The target is a Cyclin-D1-binding protein 1-like N-terminal domain-containing protein from the Cryptococcus gattii species complex.

Target sequence: MGREWKEGVLSIGAEVERHLDVLEAEGDYLQSTGKIWEAIDRMSRDLSRDEKSAIIRRWKIHQSIVKDAWDEFKEILEDSQNEDDDGGWDELGLGDTSLSEEERSRTEAIKPLLSLHQLLHASIPRYFDQAEDHLQALLEESSKFVDCYDEVVSSLHPEQDEEEINSALGDIEKISRRMASFVGNVSTDKWTTKYDMEREKWSDRKFNMRSLGVAIE

Starting minibinder sequence: SLSQQLEILRRMYQRQLGAAEAAGDPEAEEEARRALLEFIRRLAARSGRDPAEVFRRFQEEEERRARQ

The predicted pose of the binder on its target:
């Protein structure tokens, strides 16, 4: 991208030099002035297109990371459901610890939320043209999104810390709502509505567990 | 345990680094390293350890696995 910057600057310089030549030759000043502004406009569009292309490439890398983290989440669930298959996972250093019943229930309950976060992130590139003034801010949020998504999934391995899970979920939630707000269309409004429904289900589960837990430490 | 947490950290790092290497993107490689260092800091704080000690243990585990 640095070469495109230098080439753009050289293009403007060439137009300025030609403008001065036209003035010396008593040429059409208005025509030459128009060419200078056209060159500036062209450089601005080209740099914006190149920046957009770079943002798209970085977003795809982020999508790959998120997808792999989602696959790890599914593996955590499969391990908890398939207790008879205790081979093969020891090489991952996680093979001899399984989710408790409470941890399994919590991990099942968070699945719709993690799926919705992944779906939002995957869908945003379709709307880059609509959010053109916010692309750099979206990319910055996407970097934080990746880290928080990894953190939520990592917190769901056995010996879970509920406070850590809720903190990570709260963090990614803020990031996802900011990204949805930057896009601000019908699709992200539908996402927000669906997410609010699933978030309420998550909160209701925790309230019900707290009510039942009054008699249990 | 610390050993389990280091393995989780290894998977997170390999996920991000693998994506960056596949893309051939040095900025993404720096992002992966930043993420690893941040996760190490958090792990060290939770366990009351020096981040440098946690990083050394992470490297020792990586070297041990590479020999197998």
């Amino acid at each position: 991208m640095g070469r495109e910057w230098k080439e753009g600057v050289l293009s403007i310089g060439a137009e300025v030099e030609r403008h001065l030549d036209v003035l010396e030759a008593e040429g059409d000043y208005l025509q030459s002035t128009g060419k200078i502004w056209e060159a500036i406009d062209r450089m601005s569009r080209d740099l914006s297109r190149d920046e957009k292309s770079a943002i798209i490439r970085r977003w795809k890398i982020h999508q790959s990371i998120v997808k792999d983290a989602w696959d790890e989440f599914k593996e955590i669930l499969e391990d908890s459901q398939n207790e008879d298959d205790d081979g093969g996972w020891d090489e991952l250093g996680l093979g001899d610890t399984s989710l408790s019943e409470e941890e399994r229930s919590r991990t099942e309950a968070i699945k719709p939320l993690l799926s919705l976060h992944q779906l939002l992130h995957a869908s945003i590139p379709r709307y880059f043209d609509q959010a053109e003034d916010h692309l750099q801010a979206l990319l910055e949020e996407s970097s934080k999104f990746v880290d928080c998504y990894d953190e939520v999934v990592s917190s769901l391995h056995p010996e879970q810390d509920e406070e850590e899970i809720n903190s990570a979920l709260g963090d990614i939630e803020k990031i996802s709502r900011r990204m949805a707000s930057f896009v601000g269309n019908v699709s992200t409004d539908k996402w927000t509505t669906k997410y609010d429904m699933e978030r309420e289900k998550w909160s209701d589960r925790k309230f019900n567990m707290r009510s039942l837990g009054v008699a249990i430490e | 345990s610390l050993s389990q947490q280091l393995e989780i950290l290894r998977r997170m790092y390999q996920r991000q680094l693998g994506a960056a290497e596949a893309a051939g993107d040095p900025e993404a490689e720096e992002e992966a390293r930043r993420a690893l260092l941040e996760f190490i800091r958090r792990l060290a704080a939770r366990s009351g350890r020096d981040p440098a000690e946690v990083f050394r243990r992470f490297q020792e585990e990586e070297e041990r696995r590479a020999r197998q």

All structures and effects described here come from comparing computed models of the complex, and none has been measured.

## Trial 1: Glu27Asp

Glu27, in the binder's second helix, forms a salt bridge with target Arg58. With Glu27Asp, the design is a poorer predicted binder, and the starting sequence remains the parent. Aspartate keeps the charge with less reach, but the variant cannot be placed reliably on the target, so the cause is uncertain.

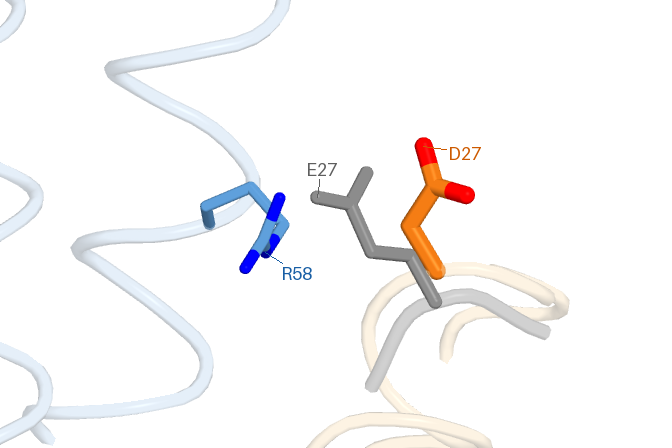
Glu27Asp near target Arg58, with the old side chain in gray, the new one in orange and target residues in blue. These views use one predicted model apiece and draw its polar contacts as dashes; the description keeps to bonds found in a majority of the models.

## Trial 2: Gln16His and Ser47Thr

Gln16, in the first helix, lies against target Ile65 and hydrogen-bonds to target Asp150, while Ser47, in the second, has no consistent contact with the target. The double mutant is predicted to bind more tightly and becomes the parent. His16 keeps both interactions, and Thr47 likewise makes no lasting contact. Binder Glu31 gains packing against target His62, while binder Met12 leaves target Ser154. A histidine ring can offer both a flat packing surface and a hydrogen bond, but neither mutation can be credited alone.

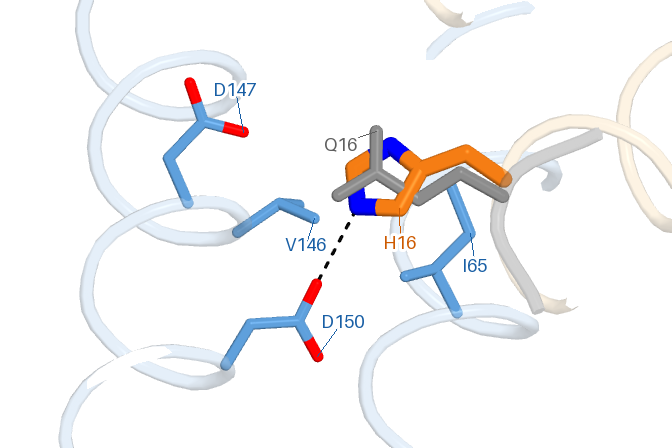
Gln16His with target Ile65, Val146, Asp147 and Asp150.

## Trial 3: Glu27Asp

In the new parent, Glu27 pairs with target Arg58 and also touches target Met1. Glu27Asp leaves predicted binding essentially unchanged and is not kept. Asp27 only grazes Arg58, and binder Met12 regains target Ser154. The salt bridge seems dispensable in this background, unlike what trial 1 might suggest.

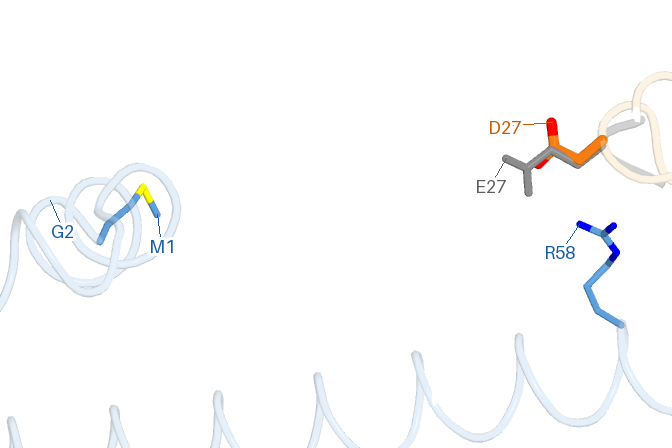
Glu27Asp with target Met1, Gly2 and Arg58.

## Trial 4: Arg10Tyr

Arg10, in the first helix, makes no regular contact with the target. The Arg10Tyr variant is predicted to bind far worse and is discarded. It has no dependable binding pose, and the contacts do not explain the loss. Removing a positive charge near an acidic target surface is one possible cause.

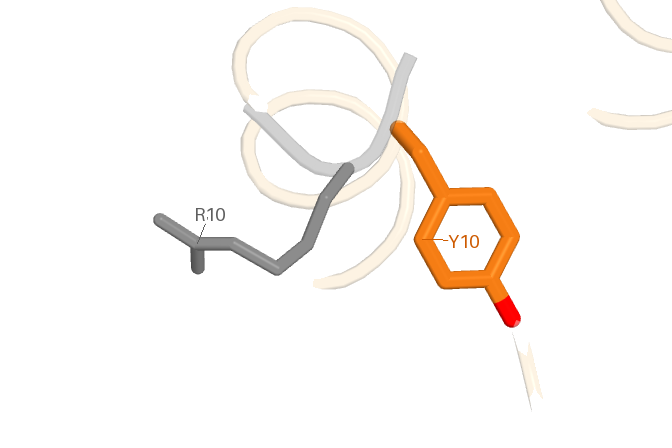
Arg10Tyr, with the variant laid onto the parent's pose and no target residue close enough to draw.

## Trial 5: Gln5Arg

Gln5 sits near the start of the first helix without a persistent partner on the target. Gln5Arg yields a much better predicted binder, which becomes the parent. Arg5 forms a salt bridge with target Glu164, and binder Met12 now rests against target Glu151 and Ser154. A long, positive side chain probably suits this acidic patch and may help seat the helix.

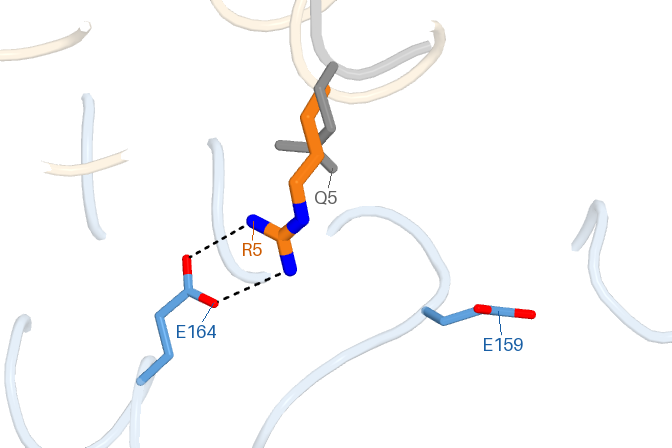
Gln5Arg with target Glu159 and Glu164.

## Trial 6: Arg11Tyr and Arg15Pro

Both positions lie in the first helix. Arg11 lightly contacts target Glu72 and His157, whereas Arg15 lies across target Ile65, Asp68 and Ala69 and forms salt bridges with Glu72 and Asp150. Together, the mutations are predicted to make binding much weaker, and neither is kept. No reliable pose emerges. Two positive charges are removed and proline tends to disrupt a helix, but these possible causes cannot be separated here.

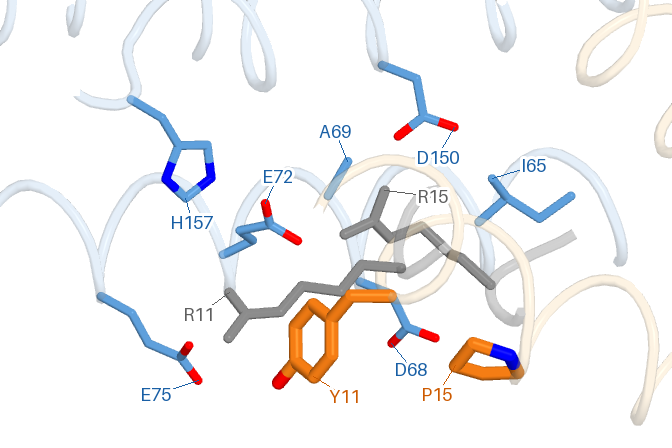
Arg11Tyr and Arg15Pro laid onto the parent's pose, with target Ile65, Asp68, Ala69, Glu72, Glu75, Asp150 and His157.

## Trial 7: Ala19Ile

Ala19, in the first helix, rests against target Ile65. The Ala19Ile variant is a far poorer predicted binder, so alanine stays. Its position on the target is uncertain. A plausible reading is that the space beside Ile65 fits a methyl group but not a bulky, branched side chain.

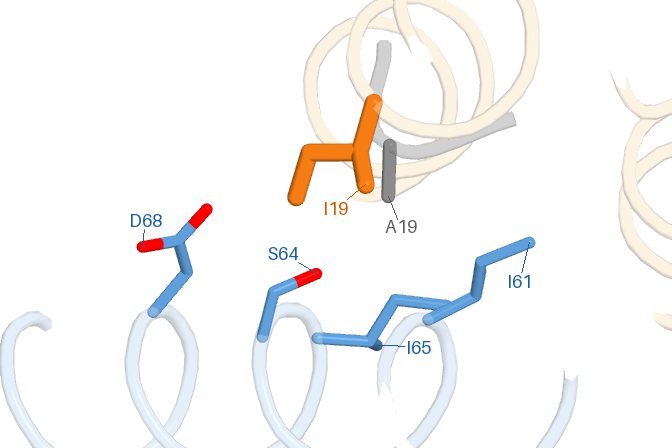
Ala19Ile laid onto the parent's pose, with target Ile61, Ser64, Ile65 and Asp68.

## Trial 8: Ala35Ser

Ala35, in the second helix, makes only marginal contact with target Asp147. With Ala35Ser, the design is predicted to bind better, and the mutation is carried forward. Ser35 hydrogen-bonds to Asp147. The hydroxyl probably helps by giving the carboxylate a partner while adding little bulk.

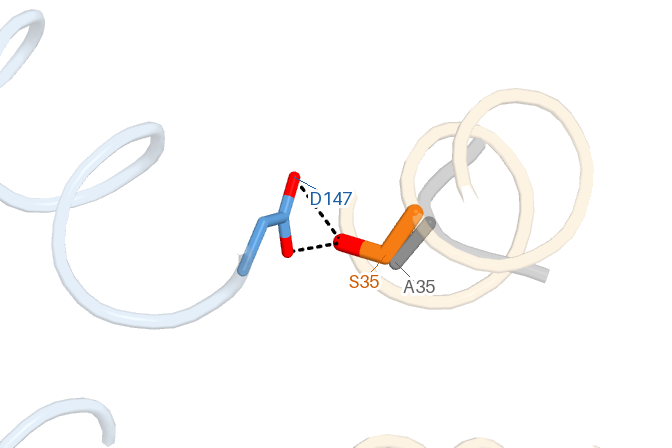
Ala35Ser with target Asp147.

## Trial 9: Gln4Met and Glu27Asp

Gln4, early in the first helix, has no stable target contact, and Glu27 forms its salt bridge with target Arg58. The pair of mutations makes little difference to predicted binding, and the parent stands. Met4 settles against target Leu94 and Thr97, while Asp27 just brushes Arg58. A gain could be offsetting a loss, or both changes could matter little.

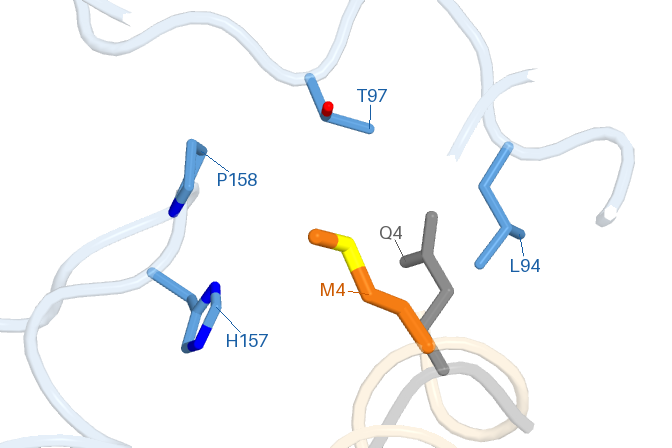
Gln4Met with target Leu94, Thr97, His157 and Pro158.

## Trial 10: Ala19Gly

The methyl group of Ala19 contacts target Ile65. Ala19Gly is predicted to bind much more weakly and is dropped. Gly19 loses Ile65 and only skims target Ile61, and Asp25, in the binder's loop, loses its own contact with Ile61. Glycine removes nonpolar surface and may also loosen the helix. Taken with the isoleucine result, this suggests a site closely matched to alanine.

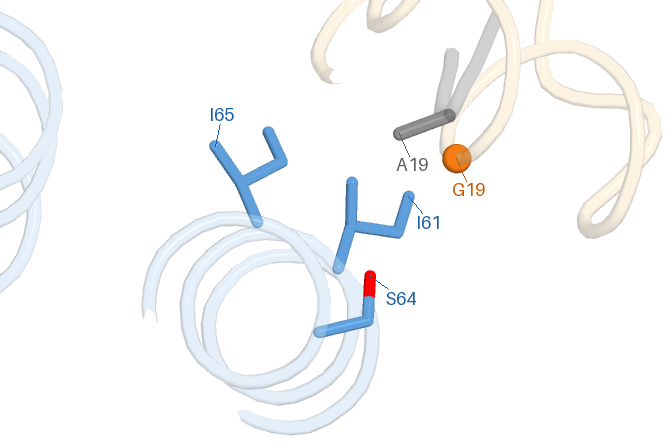
Ala19Gly with target Ile61, Ser64 and Ile65.

## Trial 11: Gln4Met

Gln4, which lacks a consistent target partner, is now mutated alone. The Gln4Met variant is predicted to bind about as well as the parent and is not adopted. Met4 makes only glancing contact with target Trp89 and Pro158, different neighbors from those in trial 9. It appears to find no well-defined pocket.

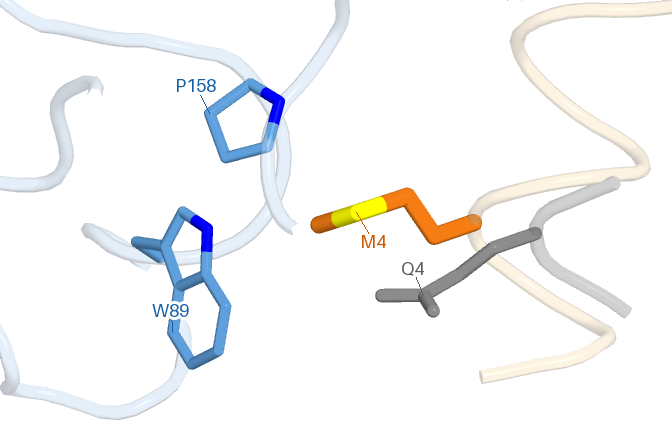
Gln4Met with target Trp89 and Pro158.

## Trial 12: Glu27Asp

Glu27 is still paired with target Arg58 in the current parent. Predicted binding is again unaffected by Glu27Asp, and glutamate is retained. Asp27 keeps only a faint contact with Arg58. Binder Glu31 also pairs with that arginine, which may limit the cost, although it does not explain the different result in trial 1.

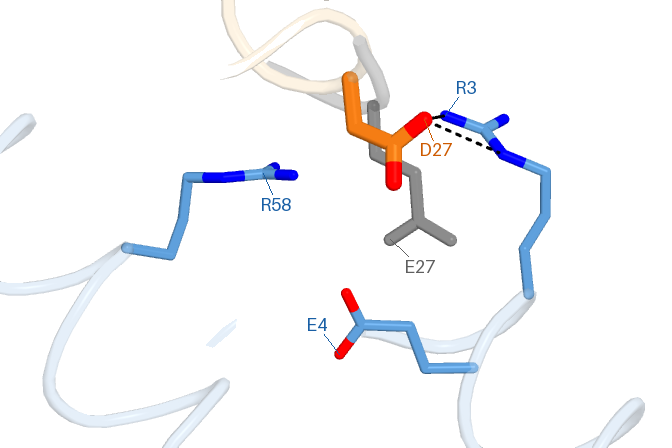
Glu27Asp with target Arg3, Glu4 and Arg58.

## Trial 13: Ile8His

Ile8, in the first helix, lies against target Ser154 and His157. Ile8His gives a comparable predicted binder and is not carried forward. His8 touches target Glu72, Asp150, Val153, Ser154 and His157, hydrogen-bonding to Asp150 and His157. The pose shifts, so that binder Ser1 forms a backbone hydrogen bond with target Pro158, and binder Gln4 reaches target His157 and the backbone of Thr97. Meanwhile, binder Met12 leaves target Glu151 and Ser154, and binder Arg15 leaves target Ile65. The new contacts seem to replace existing ones with no net benefit.

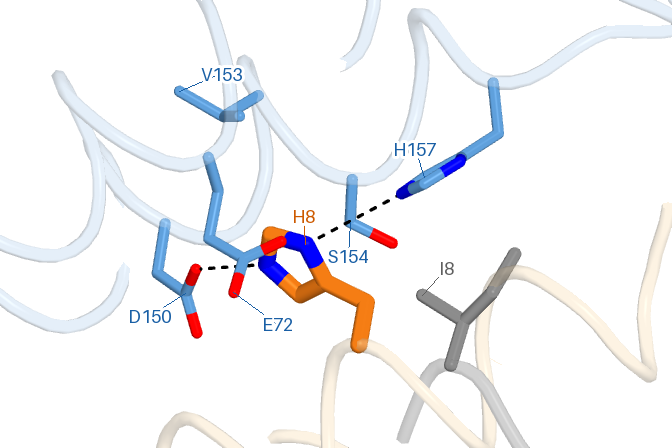
Ile8His with target Glu72, Asp150, Val153, Ser154 and His157.

## Trial 14: Phe39Arg

Phe39, in the second helix, lies against target Asp147 and Glu151. With Phe39Arg, the design is predicted to bind far worse, and phenylalanine stays. Arg39 forms a salt bridge with Glu151, hydrogen-bonds to the Asp147 backbone and touches Asp147 and Asp150. Binder Ala28 gains contact with target Ile61, but binder Arg11, Met12 and His16 lose their interactions with target Glu72, Glu151 and Val146, respectively. Despite the acidic surroundings, the ring's shape may matter more than a complementary charge.

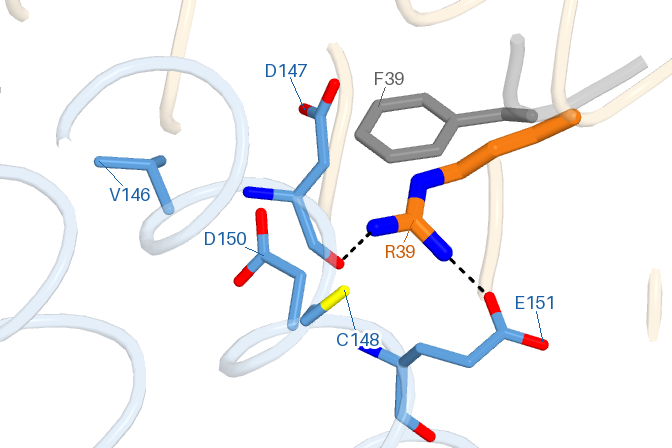
Phe39Arg with target Val146, Asp147, Cys148, Asp150 and Glu151.

## Trial 15: Arg15Asn

Arg15 spans target Ile65, Asp68 and Ala69 and forms salt bridges with Glu72 and Asp150. Arg15Asn produces a much poorer predicted binder and is set aside. Asn15 reaches only Asp68, while binder Met12 loses target Glu151 and binder His16 loses target Val146. A short, neutral side chain evidently replaces neither the packing nor the charge of arginine. This loss may also contribute to the outcome of trial 6.

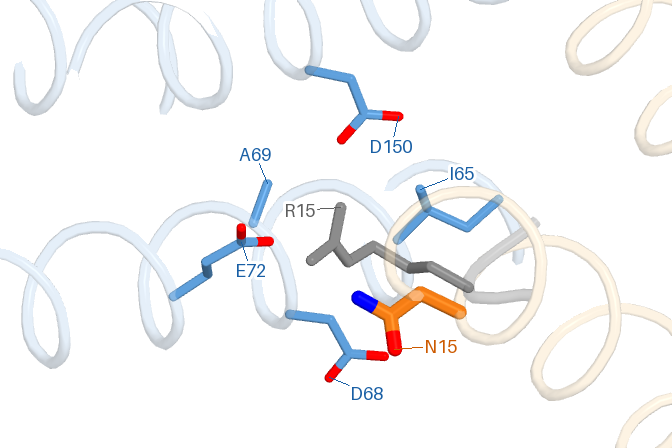
Arg15Asn with target Ile65, Asp68, Ala69, Glu72 and Asp150.

## Trial 16: Arg5Lys

Arg5 forms a salt bridge with target Glu164. The Arg5Lys variant is predicted to bind about as tightly as the parent, which is retained. Lys5 makes only slight contact with Glu164, and binder Arg42 no longer lies against target Glu151. Since both basic residues serve where glutamine does less well, positive charge near this patch probably matters more than a precise salt bridge.

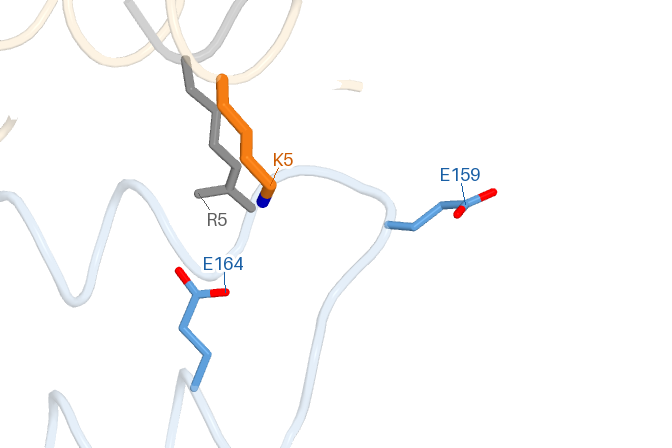
Arg5Lys with target Glu159 and Glu164.

## Trial 17: Met12Ile

Met12, in the first helix, contacts target Asp150, Glu151 and Ser154. Met12Ile brings no clear change in predicted binding and is not kept. Ile12 touches only Asp150, and binder His16 loses target Val146. The position seems to accept another nonpolar residue of similar size, even one with less reach.

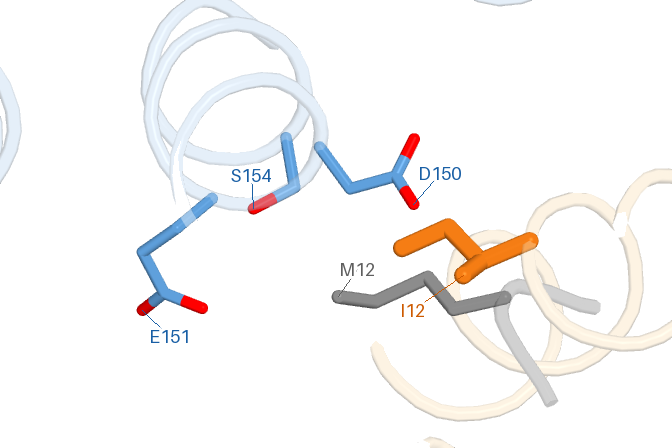
Met12Ile with target Asp150, Glu151 and Ser154.

## Trial 18: Phe39Met

The Phe39 ring rests against target Asp147 and Glu151. Phe39Met is predicted to bind far more weakly, and the parent is unchanged. Met39 loses both contacts and only grazes target Asp150, while binder Arg42 loses its packing against Glu151. As arginine also fares poorly, the site probably favors a broad, rigid ring over a flexible chain, whether charged or nonpolar.

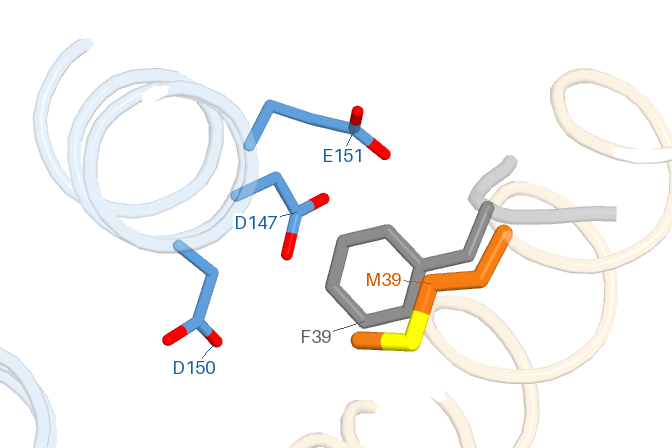
Phe39Met with target Asp147, Asp150 and Glu151.

## Final design

The best design is the parent established in trial 8, carrying Gln5Arg, Gln16His, Ala35Ser and Ser47Thr. It is predicted to bind far better than the starting sequence, and its interface is modelled with confidence.

Final sequence: SLSQRLEILRRMYQRHLGAAEAAGDPEAEEEARRSLLEFIRRLAARTGRDPAEVFRRFQEEEERRARQ

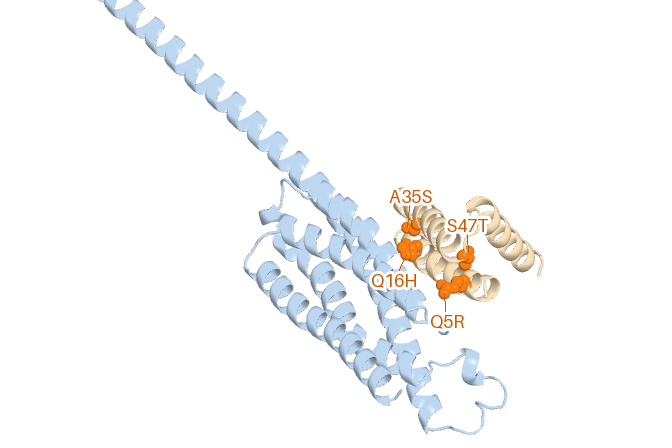
The final complex, with the target in pale blue, the binder in pale orange and side chains that differ from the start as orange spheres.

## What the predictions favor

The binding surface is largely acidic, with a nonpolar patch at target Ile61 and Ile65. On the binder's first helix, the predictions favor arginine at position 15, bridging target Glu72 and Asp150, and arginine or lysine at position 5, near target Glu164. Position 19 is best served by alanine against target Ile65. Binder His16 contacts target Ile65, Val146 and Asp150, although its benefit is not separated from that of Thr47.

On the second helix, the predictions favor phenylalanine at position 39, against target Asp147 and Glu151, and a small hydrogen-bond donor, serine, at position 35 beside Asp147. Binder Glu31, Arg42 and Arg46 supply further salt bridges in the model but are untested.

Binder positions 4, 8 and 12 tolerate the substitutions tried, as does position 27 in the later parents, and extra contacts alone bring no predicted gain. The changes to avoid are shortening and neutralizing Arg15, enlarging or removing the Ala19 side chain, replacing the Phe39 ring with a flexible chain, and putting tyrosine in place of Arg10, even though that arginine has no regular contact with the target.